# Nanobody substitutions against a LytTR family protein

The target is a LytTR family transcriptional regulator DNA-binding domain-containing protein.

Target sequence, possibly a single domain: MSTLEIIAKLTSTFVQTHTSFIINMEHIREIGKNYVRLSNCENIIELPISRKFKTDALTKILMRKRDLF

Starting nanobody, numbered sequentially along the chain: QVQLVESGGGLVQAEGSLRLSCLVSGDSSYYLIMGWYRQAPGKQREFVARIDILDRIDYADSVRGRFTISKDNSKKTLYLQMGSLQPEDTAVYYCRLLNFDDYWGQGTQVTVSS

Co-folded model of the target and the binder:
């Protein structure tokens, strides 16, 4: 797998929502304007979406879902 | 859990107008994408309009310029303002909400007579 293919896979699966958080979009269960909830087996973790990253994060999450709409 | 209830359908003359409403009730006040689909007798369900969480709007070509999608977050309601209606717009109109689950309303009939 080339470096370009690795980068494409990571950018299609992960998104930064906060200075401190990069999340796996496959684990998102709910999204609000300023938060995201992830599931890890039986646990739900709520993490913030900071203003700095909000538009880019929501755009990326939307790109995964718009084809389904 | 989310429930969608459409209203505002009915019989209208060609060139007339209707406004459809979709009331969203349930546990979540946020959605990634909301929109409208329609299904005419003997045809497949087709996309009409959508609005996403970033307020970006898309329309099917057949309704662009005649229909307007909007939302009122305080009333948890999605709207479809339909103008310049033609008999070809006759269909059952469905509200759809996509978060990480996919929700559909039961539909409301719109009939446009010539």

All structures and binding outcomes here are computed predictions, not measurements.

1. R50K, in the binder's CDR2, leaves predicted binding unchanged. The arginine lies against target R66 and F69, while lysine keeps only the packing with F69. Both put a positive charge near target R66, so any repulsion probably persists. The starting sequence remains the working design.

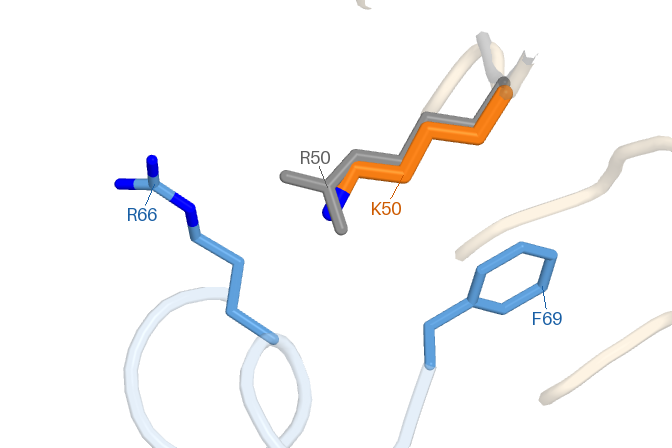
R50K beside target R66 and F69, with the old side chain in gray, the new one in orange and target residues in blue. In every panel, a dashed line is a polar contact in that particular model; the text goes by what most predictions agree on, which may be fewer bonds.

2. With F100N in CDR3, the candidate performs about as well in silico as the working design. The phenylalanine covers target I28 through I31 and K65, whereas asparagine meets only R29, and binder F47 also loses touch with target F69. The contacts do not explain why this costs so little. F100 stays.

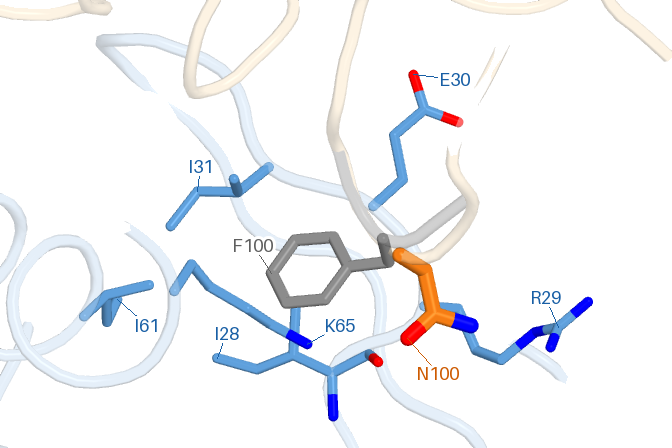
F100N with target I28, R29, E30, I31, I61 and K65.

3. M34F in CDR1 and R50N in CDR2 together make predicted affinity fall sharply. Binder M34 only grazes target F69, while binder R50 rests on both F69 and R66. The candidate has no reliable modeled placement. A bulkier residue at 34 might disturb the surface that receives target F69, but the two effects cannot be separated.

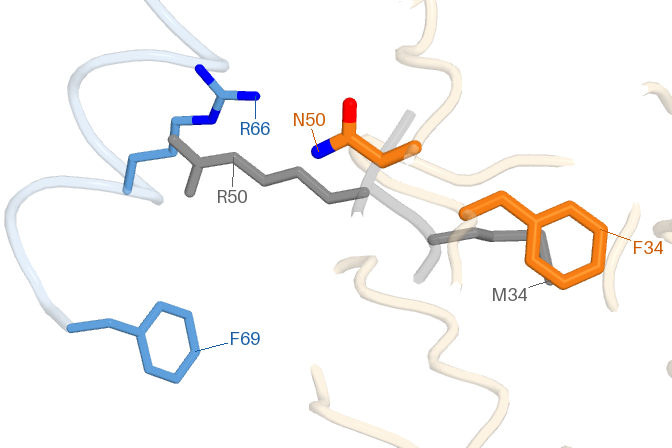
M34F and R50N near target R66 and F69.

4. N99Q in CDR3 makes no appreciable difference to predicted binding. The asparagine skims target E30, I31 and K65, and the longer glutamine settles against E30. Binder Y37 also gains a hydrogen bond to the backbone of target F69. These additions appear to offer little net benefit, and the substitution is not kept.

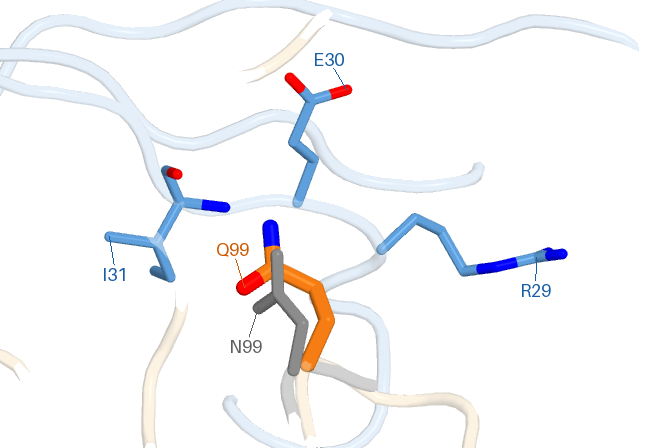
N99Q alongside target R29, E30 and I31.

5. Predicted affinity holds steady with D58N in CDR2. The neutral amide gives up the aspartate's salt bridge to target R66, but binder R50 and R56 also cease to sit close to that positive residue. Lost attraction and eased repulsion may roughly cancel. The working design retains D58.

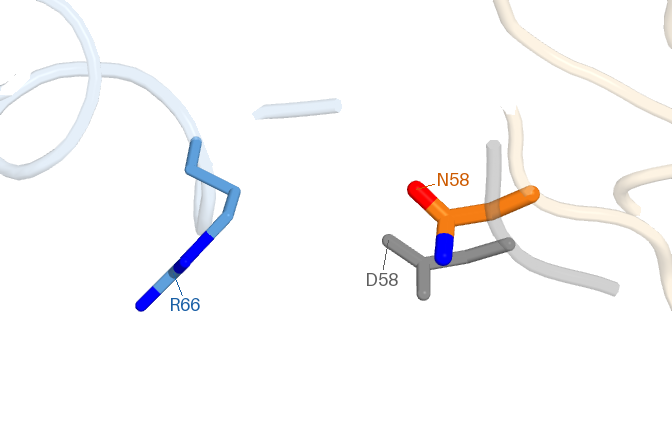
D58N and target R66.

6. The candidate carrying I33P in CDR1 and L54M in CDR2 is far less likely to bind, by the model. Binder I33 normally contacts target L62, R66 and F69, and binder L54 lies along the target helix at L58, T59 and L62. No dependable complex emerges. Proline may distort CDR1, though the methionine could share the blame.

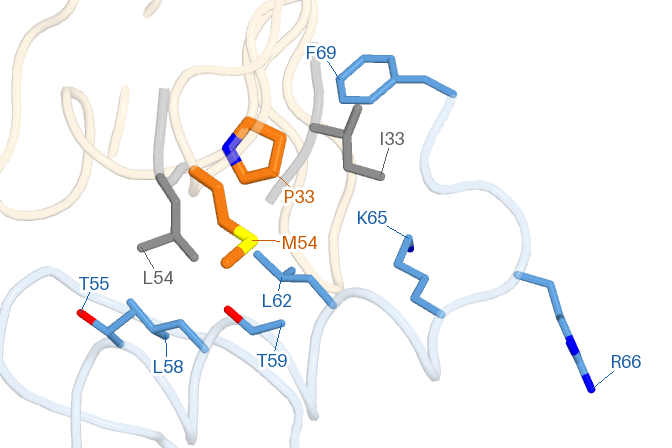
I33P and L54M with target T55, L58, T59, L62, K65, R66 and F69.

7. S28N in CDR1 leaves predicted binding much as it was. Serine only brushes target E30, and asparagine finds no lasting partner. Exchanging small polar residues at this fringe of the interface seems to matter little, and S28 stays.

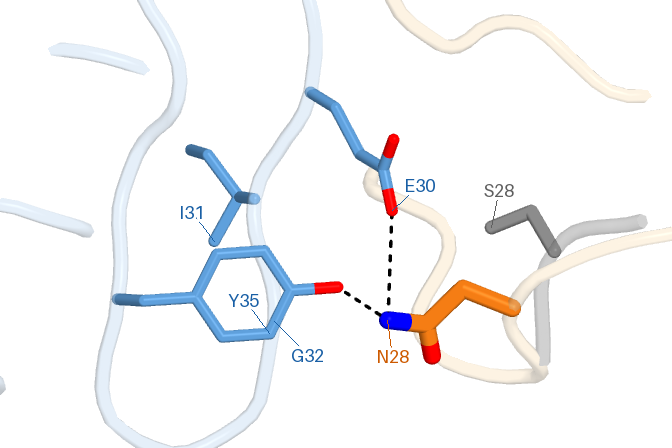
S28N near target E30, I31, G32 and Y35.

8. I53L in CDR2 roughly ties with the working design in silico and is not adopted. Isoleucine reaches target L58 and L62, leucine only L62. Binder Y30 gains packing with target I31, and binder N99 a backbone hydrogen bond to target K65. Meanwhile binder L32 loses target I31 and I61, and binder I33 loses target L62, suggesting an even trade.

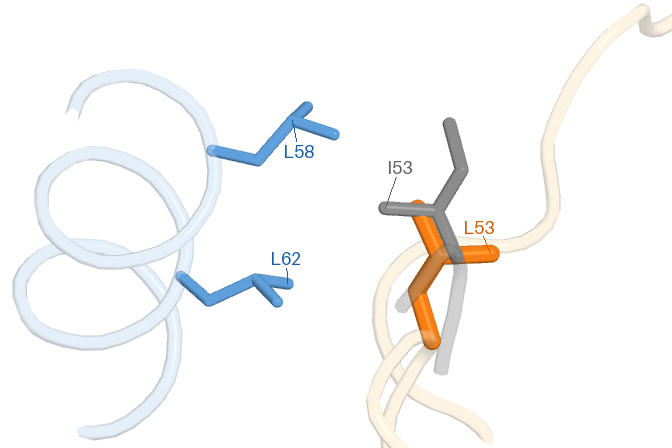
I53L beside target L58 and L62.

9. Pairing L54P in CDR2 with N99H in CDR3 greatly reduces predicted binding. Binder L54 covers target L58, T59 and L62, while binder N99 makes only glancing contacts. The model cannot place the candidate with confidence. Trading a well-packed leucine for a backbone-constraining proline is a plausible cause, but neither substitution is tested alone.

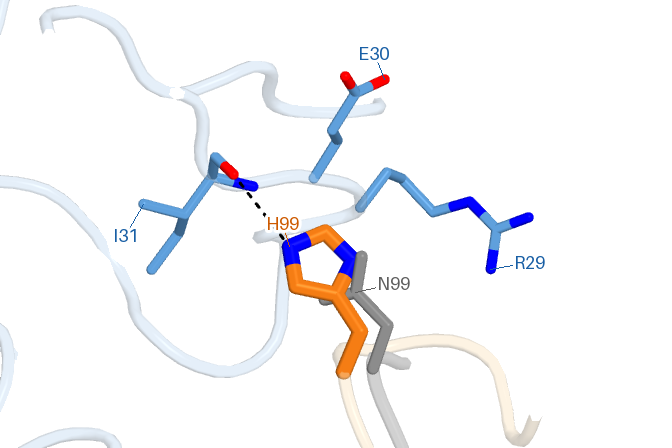
N99H with target R29, E30 and I31.

10. Y30R in CDR1, combined with L54I in CDR2, underperforms in silico. The tyrosine rests against target G32 and K33, whereas arginine merely skims E30, I31, G32 and Y35. Isoleucine keeps target L58 and L62 but loses T59. Packing thins at both sites, so either could account for the decline.

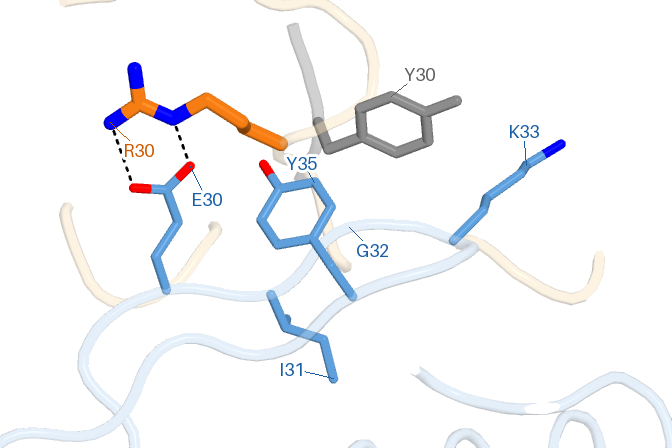
Y30R among target E30, I31, G32, K33 and Y35.

11. When CDR2 takes both R50Q and I53R, predicted affinity falls steeply. Binder R50 originally meets target R66 and F69, and binder I53 meets target L58 and L62. The new contacts are too uncertain to read. A charged arginine would seem poorly suited to two leucines on a positively charged helix, although R50Q may also contribute.

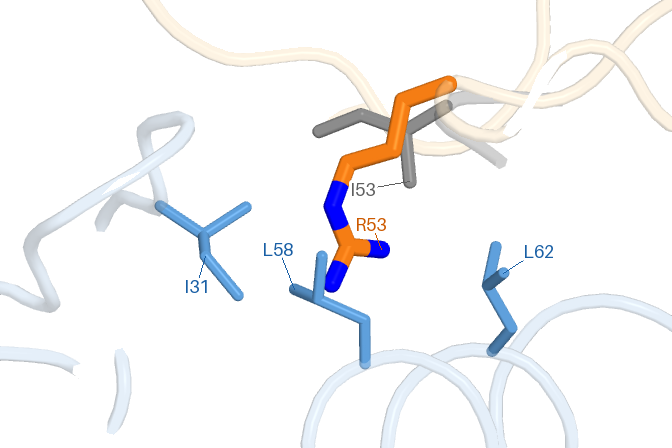
I53R, with the variant laid onto the earlier design's pose, near target I31, L58 and L62.

12. I33F in CDR1 plus R50F in CDR2 yields a candidate that is less likely to bind, by the model. Both original residues touch target R66 and F69, and the isoleucine also reaches L62. Two aromatic rings may crowd this shared space, but there is no trustworthy arrangement of the complex to confirm it.

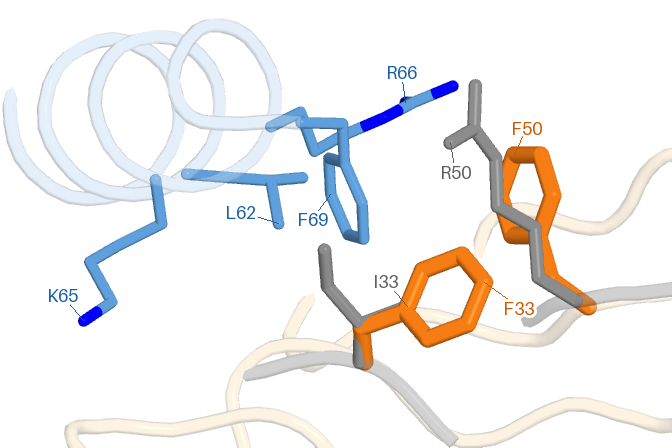
I33F and R50F with target L62, K65, R66 and F69.

13. The framework substitution R96K leaves predicted affinity level. Lysine keeps the contact with target F69 but lacks the arginine's hydrogen bond to the backbone of target L68. Binder Y37 gains a hydrogen bond to the target F69 backbone, perhaps compensating, while binder F47 loses its contact with that residue. R96 is retained.

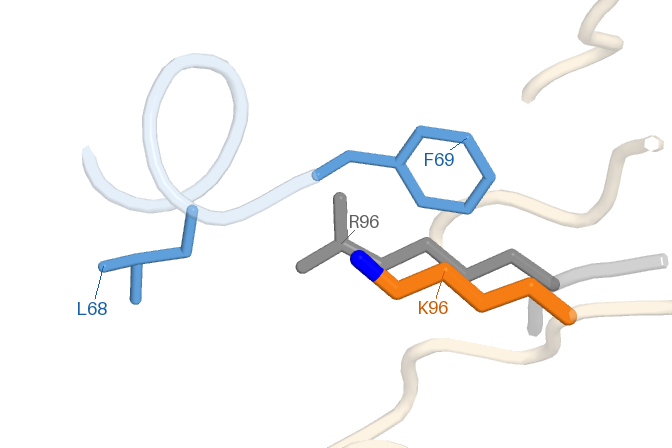
R96K beside target L68 and F69.

14. With Y31D and I33L, both in CDR1, predicted binding is essentially unchanged. Neither residue at binder position 31 engages the target steadily. Leucine at 33 keeps target L62 and F69 and swaps R66 for K65, and binder D55 gains a salt bridge to target K33. A similar aliphatic side chain appears acceptable at 33, but neither substitution is carried forward.

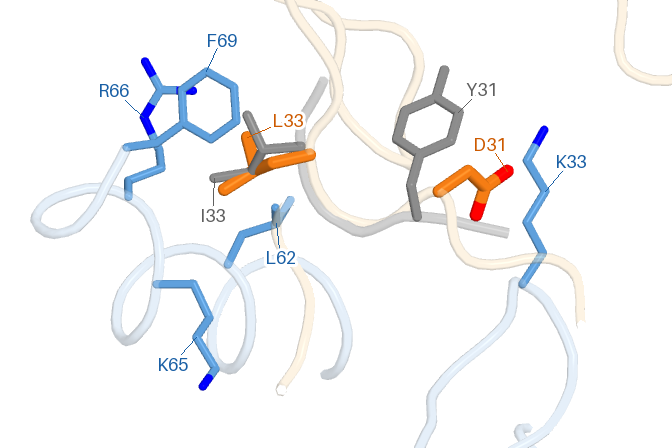
Y31D and I33L with target K33, L62, K65, R66 and F69.

15. R56L in CDR2 is about as likely to bind as the working design, by the model, and is set aside. Leucine removes a positive charge near target R66 and scarcely touches it. Binder Y30 picks up target I31, and binder N99 forms a backbone hydrogen bond to target K65. However, binder L32 loses target I31 and I61, and binder L54 loses target L58, which may offset any electrostatic relief.

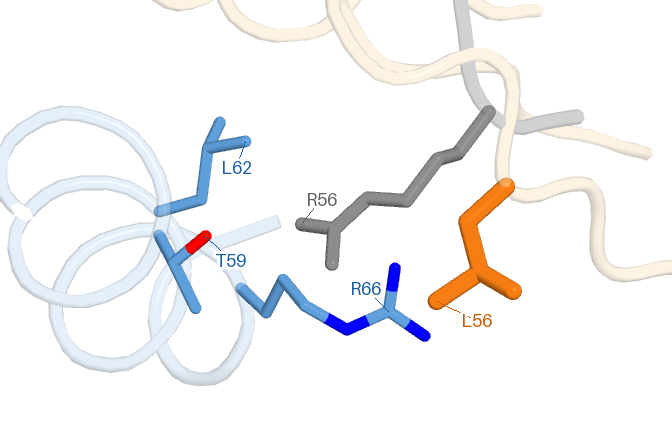
R56L near target T59, L62 and R66.

16. L32P in CDR1 together with R50K in CDR2 reduces predicted binding. Binder L32 nestles among target I31, I61, L62 and K65, and the candidate finds no convincing position on the target. Since R50K alone is neutral, proline is the likelier cause, perhaps through lost packing or an altered loop shape.

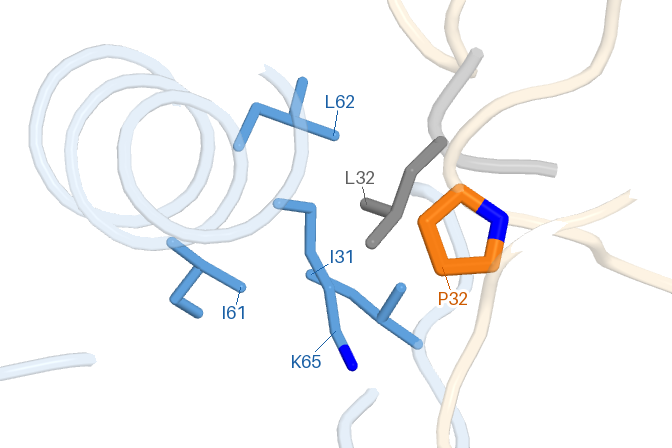
L32P among target I31, I61, L62 and K65.

17. The candidate with L32T in CDR1 and F100L in CDR3 underperforms in silico. Both original side chains contact target I31 and K65, and the model gives no firm picture of their smaller replacements. The tolerance of F100N points toward the polar threonine at 32, though leucine at 100, or the combination, could be responsible.

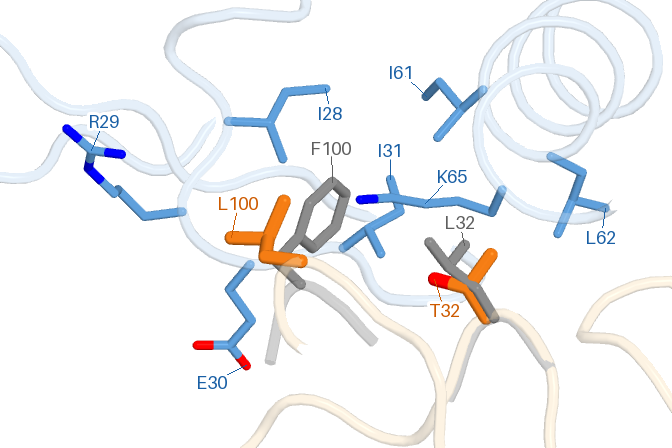
L32T and F100L with target I28, R29, E30, I31, I61, L62 and K65.

18. With I53V and R56N in CDR2, predicted binding is improved, and this candidate becomes the working design. Valine keeps target L62 but not L58, and asparagine removes a positive charge near target R66 without making steady contacts itself. Binder Y30 now rests on target I31, whose backbone also forms a hydrogen bond with binder N99. Reduced repulsion may help, but R56L removes the same charge without benefit, so the credit belongs to the pair.

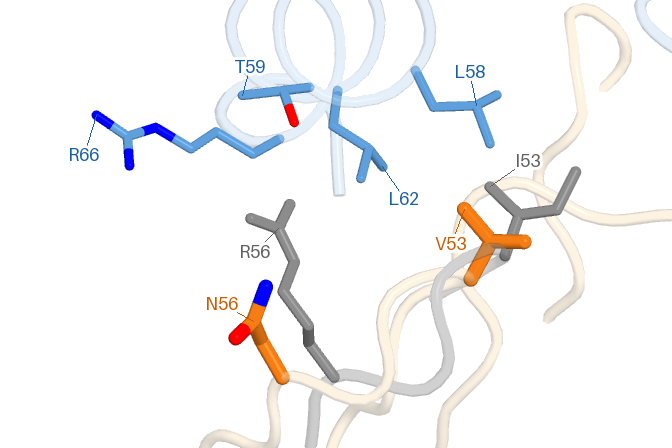
I53V and R56N beside target L58, T59, L62 and R66.

19. Adding S29G in CDR1 makes predicted affinity rise, and the substitution is kept. Serine has no steady contact, while glycine lightly approaches target E30, I31, G32 and Y35. Its neighbor, binder Y30, gains a backbone-to-backbone hydrogen bond with target I31 and a hydrogen bond to target K54, and binder I33 adds target K65. Binder L32 loses target I31 and I61, and binder N99 loses its bond to target I31. Glycine's flexibility may let the loop settle against the target strand, outweighing those losses.

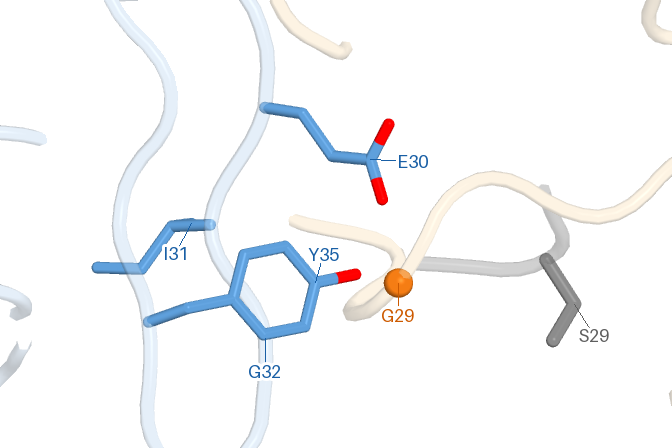
S29G, with the old binder laid onto the new pose, near target E30, I31, G32 and Y35.

The best design combines S29G, I53V and R56N. It far outperforms the starting nanobody in silico, and its interface is predicted with moderate confidence.

Final sequence: QVQLVESGGGLVQAEGSLRLSCLVSGDSGYYLIMGWYRQAPGKQREFVARIDVLDNIDYADSVRGRFTISKDNSKKTLYLQMGSLQPEDTAVYYCRLLNFDDYWGQGTQVTVSS

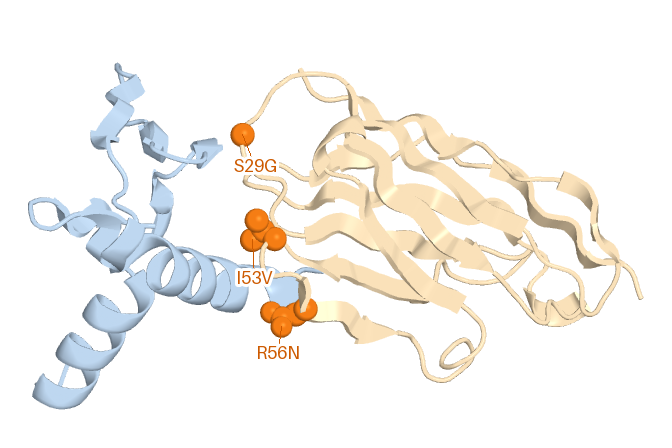
The whole final complex, with the target in pale blue, the binder in pale orange and side chains that differ from the start as orange spheres.

The predictions favor a binder that covers the target's helical L58 and L62 with aliphatic side chains. In the final model, binder V53 and L54 each reach both, and binder I33 spans target L62 to F69. Binder Y37, F47, R50, R96 and L98 also gather around target F69, with Y37, R50 and R96 hydrogen bonding to the nearby target backbone.

Along target I28 to K33, the favored binder has glycine at 29 beside a tyrosine at 30 that both packs and hydrogen bonds. Binder F100 covers much of this stretch, although asparagine is tolerated there in the starting design. Near target R66, the favored arrangement keeps the salt bridge from binder D52 and a long side chain at 50, with a neutral asparagine at 56 accompanying valine at 53.

The predictions argue against proline at binder positions 32, 33 or 54, threonine at 32, arginine at 30 or 53, and added aromatic bulk at 33, 34 or 50. Each of these cautions comes from a paired substitution, so it applies most firmly to the combination tested.